Student: The target is the PUA domain of probable tRNA pseudouridine synthase B from Korarchaeum cryptofilum.

Target sequence: LPKIYVKDSAVASLTHGASLKVKGICSLSRGIKKGSIVALMTLKGELIAIGRALMDFDEMLSADSGVAASIERVIM

Starting minibinder: MSEAGRAVAREFAEELPEGQMVPMSLLPVIQEIFEAMARLGSERARRRAIRAMKRILTGEAARDERRLRRALERLLREVRRAA

Tutor: Every structure and effect here comes from computational prediction, with nothing measured in a lab.

Student: What does F12→L/E18→K do to the starting binder?

Tutor: F12 rests against target L61, and E18 forms a salt bridge with target R30. The pair is predicted to be neutral, so the parent sequence stays. L12 has no steady target contact and K18 only grazes R30, which suggests that neither original contact is essential.

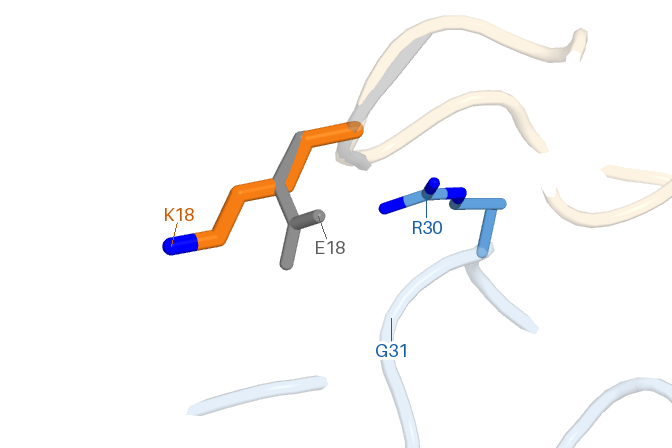
E18→K near target R30 and G31, with the old side chain gray, the new one orange and target residues blue. Dashes in these pictures mark polar contacts in a single prediction; the text counts only contacts that most of the models share.

Student: What about G19→D/Q20→W, in the binder's strand?

Tutor: Both original residues make backbone hydrogen bonds with target R30. The design scores below the parent sequence and has no reliable bound arrangement. Glycine may allow a backbone shape needed for pairing, or tryptophan may be too bulky; the two effects cannot be separated.

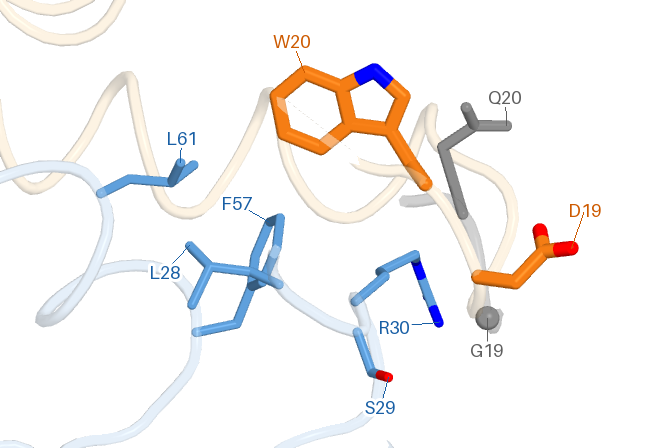
G19→D/Q20→W with target L28, S29, R30, F57 and L61.

Student: And V22→S, farther along that strand?

Tutor: Binder V22 pairs its backbone with target L28 and touches target F57 and L61. The predicted loss is large, and the binder's placement becomes uncertain. Serine can make the same backbone bonds, so the likely problem is a small polar side chain facing a hydrophobic patch.

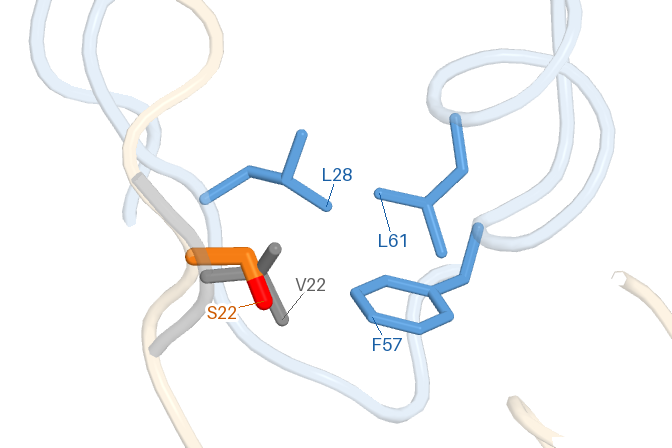
V22→S beside target L28, F57 and L61.

Student: How does F34→Y fare?

Tutor: F34, in the binder's second helix, leans on target L61. Tyrosine is predicted to be strongly deleterious, with no dependable pose to inspect. It adds only a hydroxyl, so perhaps that group is crowded or buried without a partner.

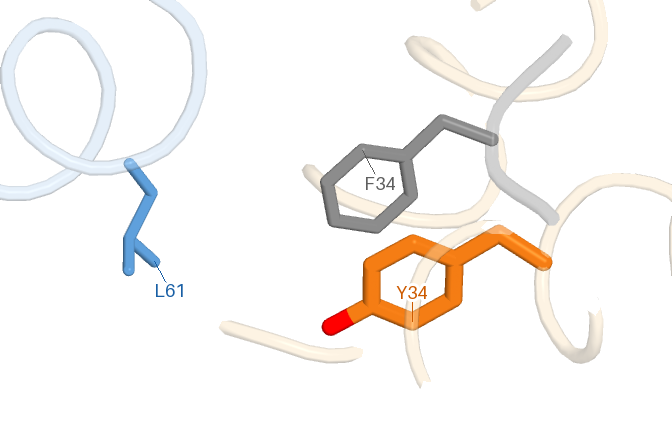
F34→Y next to target L61.

Student: What happens with F12→Y/G19→Y?

Tutor: F12 contacts target L61, while G19 pairs with the backbone of target R30. This design scores far below the parent sequence and does not dock convincingly. Losing glycine's flexibility is again a possible cause, though the new hydroxyl at position 12 could also contribute.

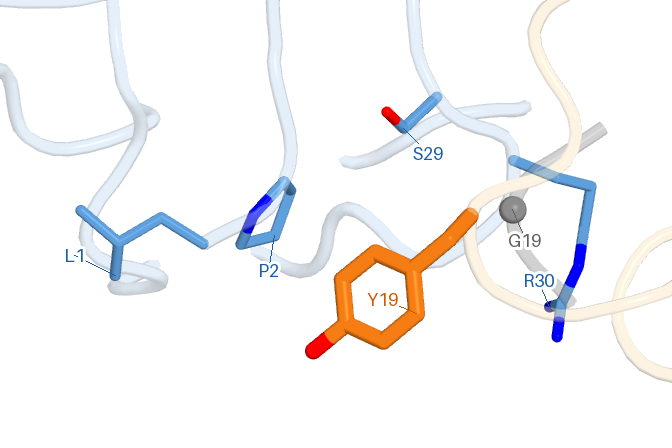
G19→Y with target L1, P2, S29 and R30.

Student: What about A13→L, in the first helix?

Tutor: A13 sits against target F57, and its backbone accepts a hydrogen bond from target R30. The predicted effect is strongly negative. No trustworthy pose emerges, but alanine plausibly lets the helix approach more closely than leucine can.

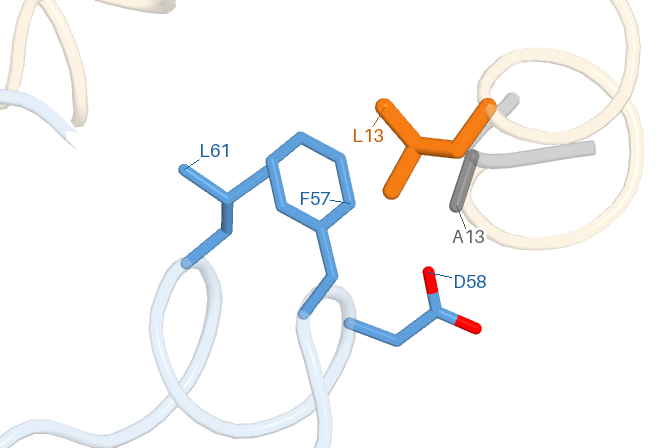
A13→L near target F57, D58 and L61.

Student: And F12→D/A13→S?

Tutor: These neighbors cover target L61 and F57, respectively. Replacing both gives a large predicted loss and leaves the binding mode unresolved. A charge and a hydroxyl probably suit that nonpolar surface poorly, and both residues may weaken the helix. Neither can be blamed alone.

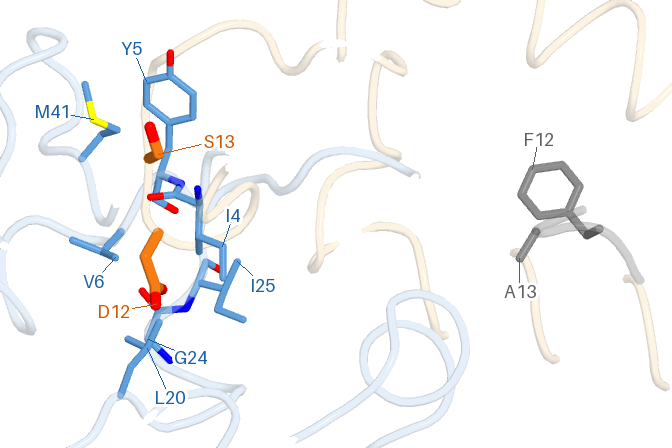
F12→D/A13→S laid onto the parent sequence's pose, with target residues including Y5, G24 and I25.

Student: What does E18→V do?

Tutor: It removes the loop glutamate that forms the salt bridge to target R30. The design scores about level with the parent sequence and is not carried forward. V18 lies against R30, so nonpolar contact may compensate, or the salt bridge may simply contribute little.

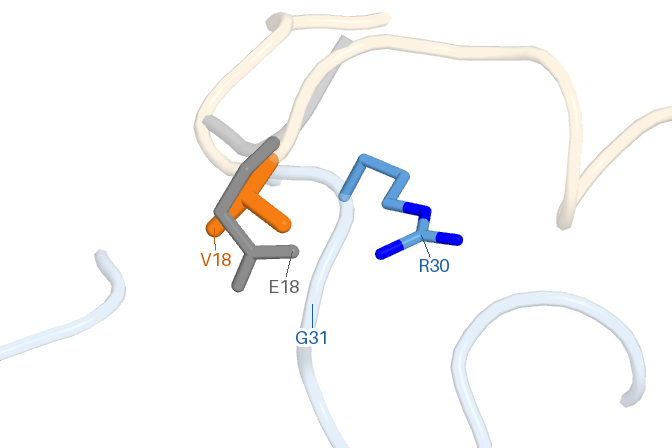
E18→V beside target R30 and G31.

Student: How about M21→F/L27→D?

Tutor: M21 spreads across target Y5, S27, L28 and S29, and binder L27 touches target L61. Together the substitutions are predicted to impair binding severely, and the new contacts are uncertain. A rigid ring may fit worse than flexible methionine, or aspartate may be unwelcome near the end of the target's helix.

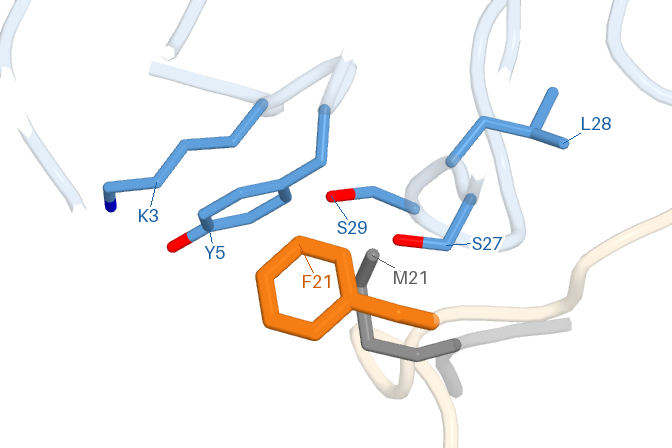
M21→F with target K3, Y5, S27, L28 and S29.

Student: What follows from Q31→F?

Tutor: Q31 hydrogen-bonds to the backbone of target L61 and S62 and also rests against S62. There is a large predicted loss, without a credible docked structure. Phenylalanine's side chain cannot make those bonds and might cover polar backbone groups without satisfying them.

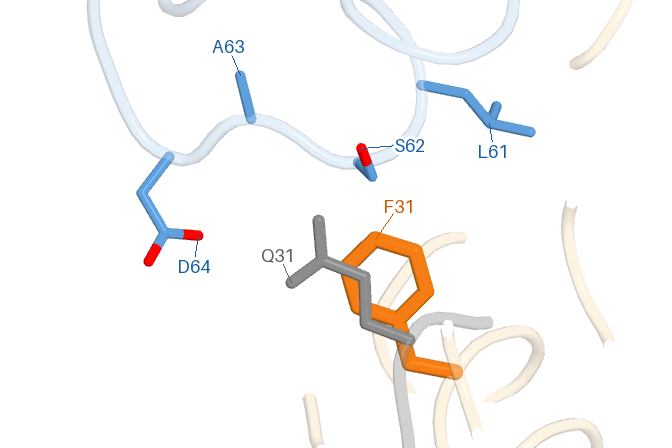
Q31→F near target L61, S62, A63 and D64.

Student: And L16→A, in the loop before the strand?

Tutor: L16 nestles against target R30 and F57, and its backbone hydrogen-bonds to R30. Alanine is predicted to be deleterious. The pose is doubtful, but the shorter side chain presumably leaves a gap beside F57.

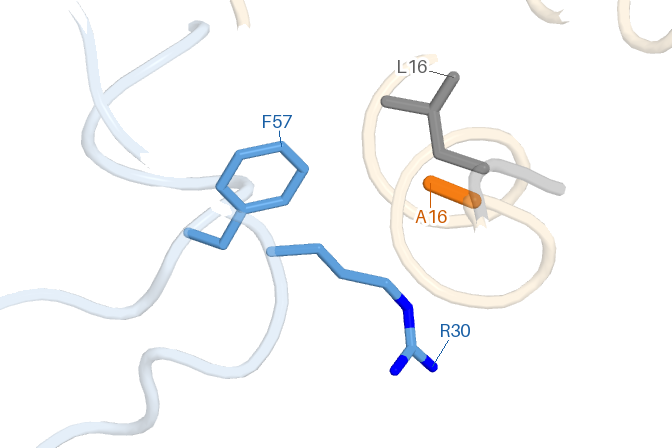
L16→A beside target R30 and F57.

Student: What about M21→V/V22→I?

Tutor: M21 lies over target Y5 and S27 through S29, while binder V22 meets target L28, F57 and L61. The predicted effect is neutral, and the parent sequence is retained. I22 preserves valine's contacts, V21 touches only S29, and binder F12 loses contact with L61. Position 22 apparently accepts a similar hydrophobic residue, and methionine's broad reach seems dispensable in this combination.

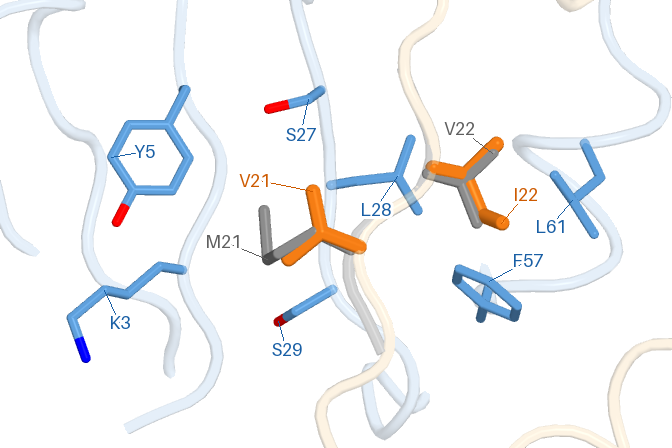
M21→V/V22→I with target residues including Y5, L28, S29, F57 and L61.

Student: How does A13→I compare?

Tutor: This replaces the alanine that touches target F57 and bonds through its backbone to target R30. It scores below the parent sequence, with no well-defined placement. As with leucine, extra bulk probably obstructs a close approach.

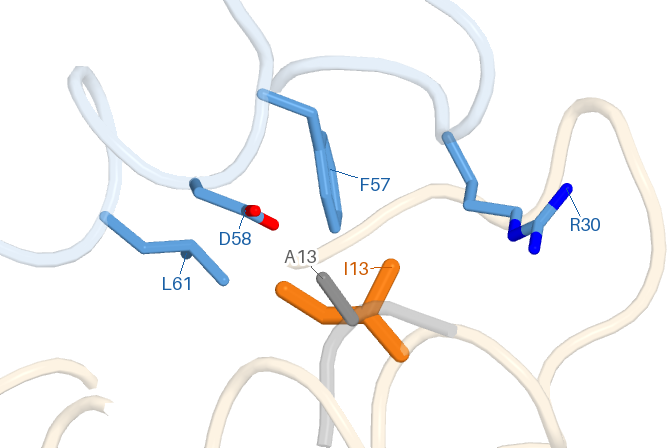
A13→I near target R30, F57, D58 and L61.

Student: And G19→Y/M24→L?

Tutor: G19 pairs with target R30. M24 makes a backbone hydrogen bond with target C26 and contacts target I25, C26 and L28. The pair is predicted to be highly deleterious, and no reliable complex results. All three designs replacing G19 lose ground, which hints that glycine matters, but each carries another substitution.

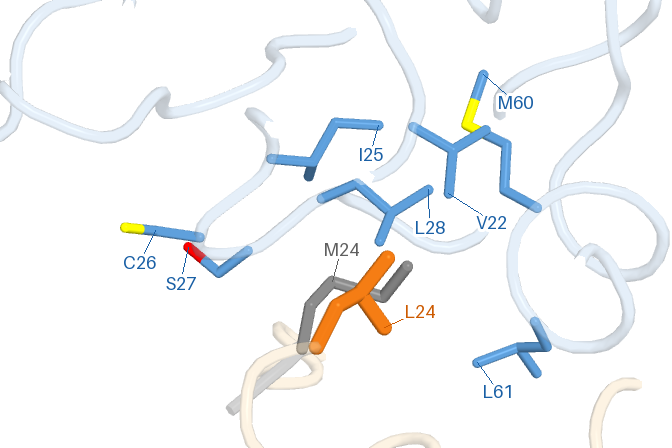
M24→L with target residues including I25, C26, L28 and L61.

Student: What does L16→Q/V22→K do?

Tutor: Both original side chains touch target F57, with L16 also reaching target R30 and V22 target L61. The design scores far below the parent sequence, and its contacts cannot be assigned with confidence. Together with the single substitutions at these positions, this suggests that F57 needs substantial nonpolar neighbors.

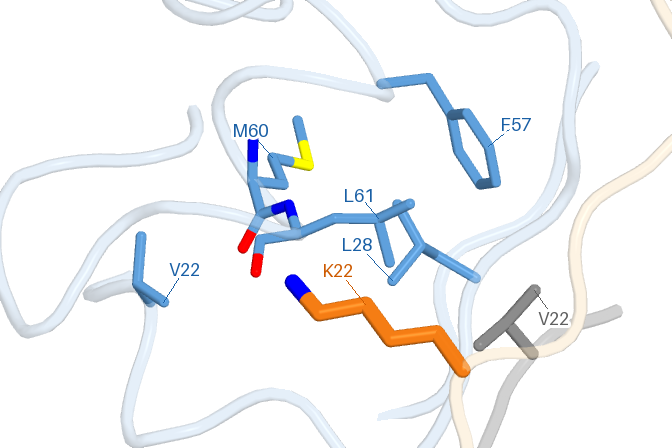
Binder V22→K laid onto the parent sequence's pose, with target V22, L28, F57, M60 and L61.

Student: What about L27→K?

Tutor: L27, in the second helix, lies against target L61. Lysine is predicted to improve binding greatly, and this design becomes the parent sequence. K27 still touches L61 and adds hydrogen bonds to the backbone of target M60 and A63. Its amine probably caps free carbonyls at the end of the target's helix, which the earlier aspartate could not do.

Elsewhere, binder M24 gains contact with L61 and binder Q31 bonds to target D64. Binder V22 loses contact with L61, and the E18 salt bridge disappears.

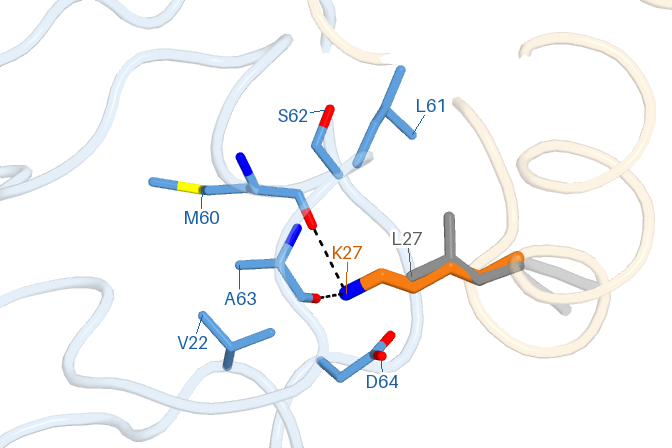
L27→K with target residues including M60, L61, A63 and D64.

Student: How does A9→L/M21→Q fare on that background?

Tutor: A9 only brushes target D58 and S62, while M21 covers target Y5 and S27 through S29. The predicted effect is negative, so neither is kept. L9 meets target D58, L61 and S62. Q21 touches Y5 and S29 and hydrogen-bonds to S27, S29 and the L28 backbone. However, binder Q31 loses its bond to target D64, and binder F34 loses L61. The added contacts may come at the cost of shifting the second helix.

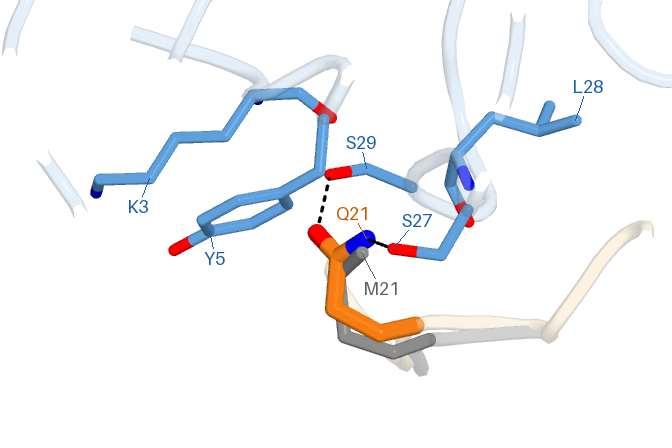
M21→Q beside target K3, Y5, S27, L28 and S29.

Student: And P23→Q/Q31→H?

Tutor: P23 scarcely reaches target C26 and S27. Q31 bonds to target D64 and the backbone of target L61 and S62. The predicted gain is large, and both substitutions join K27 in the parent sequence.

Q23 remains peripheral, while H31 bonds to D64 and the L61 backbone and rests on S62. Binder S25 now touches C26 and pairs with its backbone. Binder M24 loses its packing against target I25 and C26, and binder R10 leaves target D58. Histidine may fit the helix end better, and removing proline may let the strand pairing extend, but this design alone cannot divide the credit.

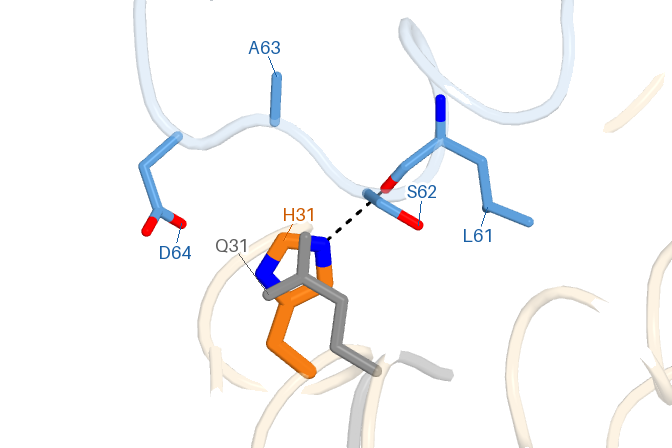
Q31→H near target L61, S62, A63 and D64.

Student: What happens with H31→Q, leaving Q23 in place?

Tutor: H31 has those bonds to target L61 and D64, plus its contact with target S62. Reverting it brings a large predicted loss, so histidine stays. Q31 bonds to D64 and the backbone of L61 and S62, but lacks the packing against S62. This isolates histidine as important. Its compact ring may combine a snug fit with hydrogen bonding, whereas glutamine is more flexible and phenylalanine lacks polar atoms.

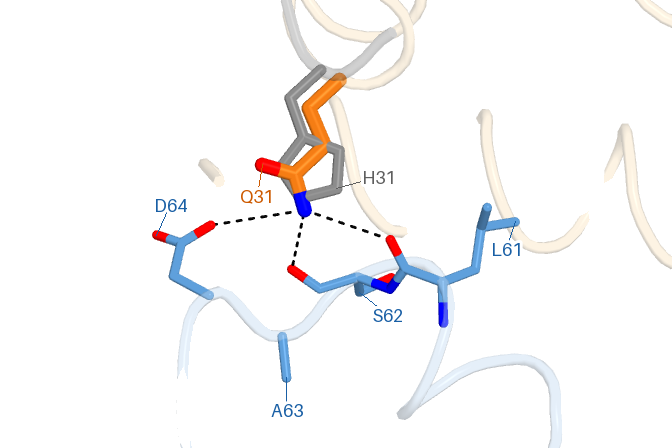
H31→Q near target L61, S62, A63 and D64.

Student: Which design is best overall?

Tutor: The one carrying P23→Q/L27→K/Q31→H, which scores far above the start and has a confidently predicted interface: MSEAGRAVAREFAEELPEGQMVQMSLKPVIHEIFEAMARLGSERARRRAIRAMKRILTGEAARDERRLRRALERLLREVRRAA

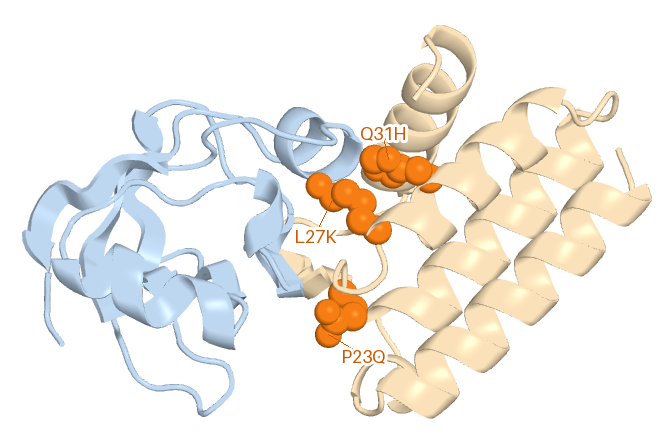
The whole final complex, with the target pale blue, the binder pale orange and the substituted side chains as orange spheres.

Student: So what does this target want from a binder?

Tutor: The predictions favor a binder strand and loop that pair with the backbone of target R30, L28 and C26, through positions 19, 20, 22, 24 and 25. Glycine is the safest choice at 19.

Around target F57 and L61, they favor a closely fitted nonpolar surface: small alanine at binder position 13, leucine at 16, valine or isoleucine at 22, and phenylalanine at 34. Where the target's helix ends, from M60 to D64, they favor hydrogen-bond donors, specifically lysine at binder position 27 and histidine at 31.

Binder position 18 looks tolerant, and 12 and 21 accept some smaller hydrophobic residues. The predictions argue against bulk at 13, trimming 16, polar groups at 22 or 34, a purely nonpolar ring at 31, and added contacts that come at the expense of the second helix's fit.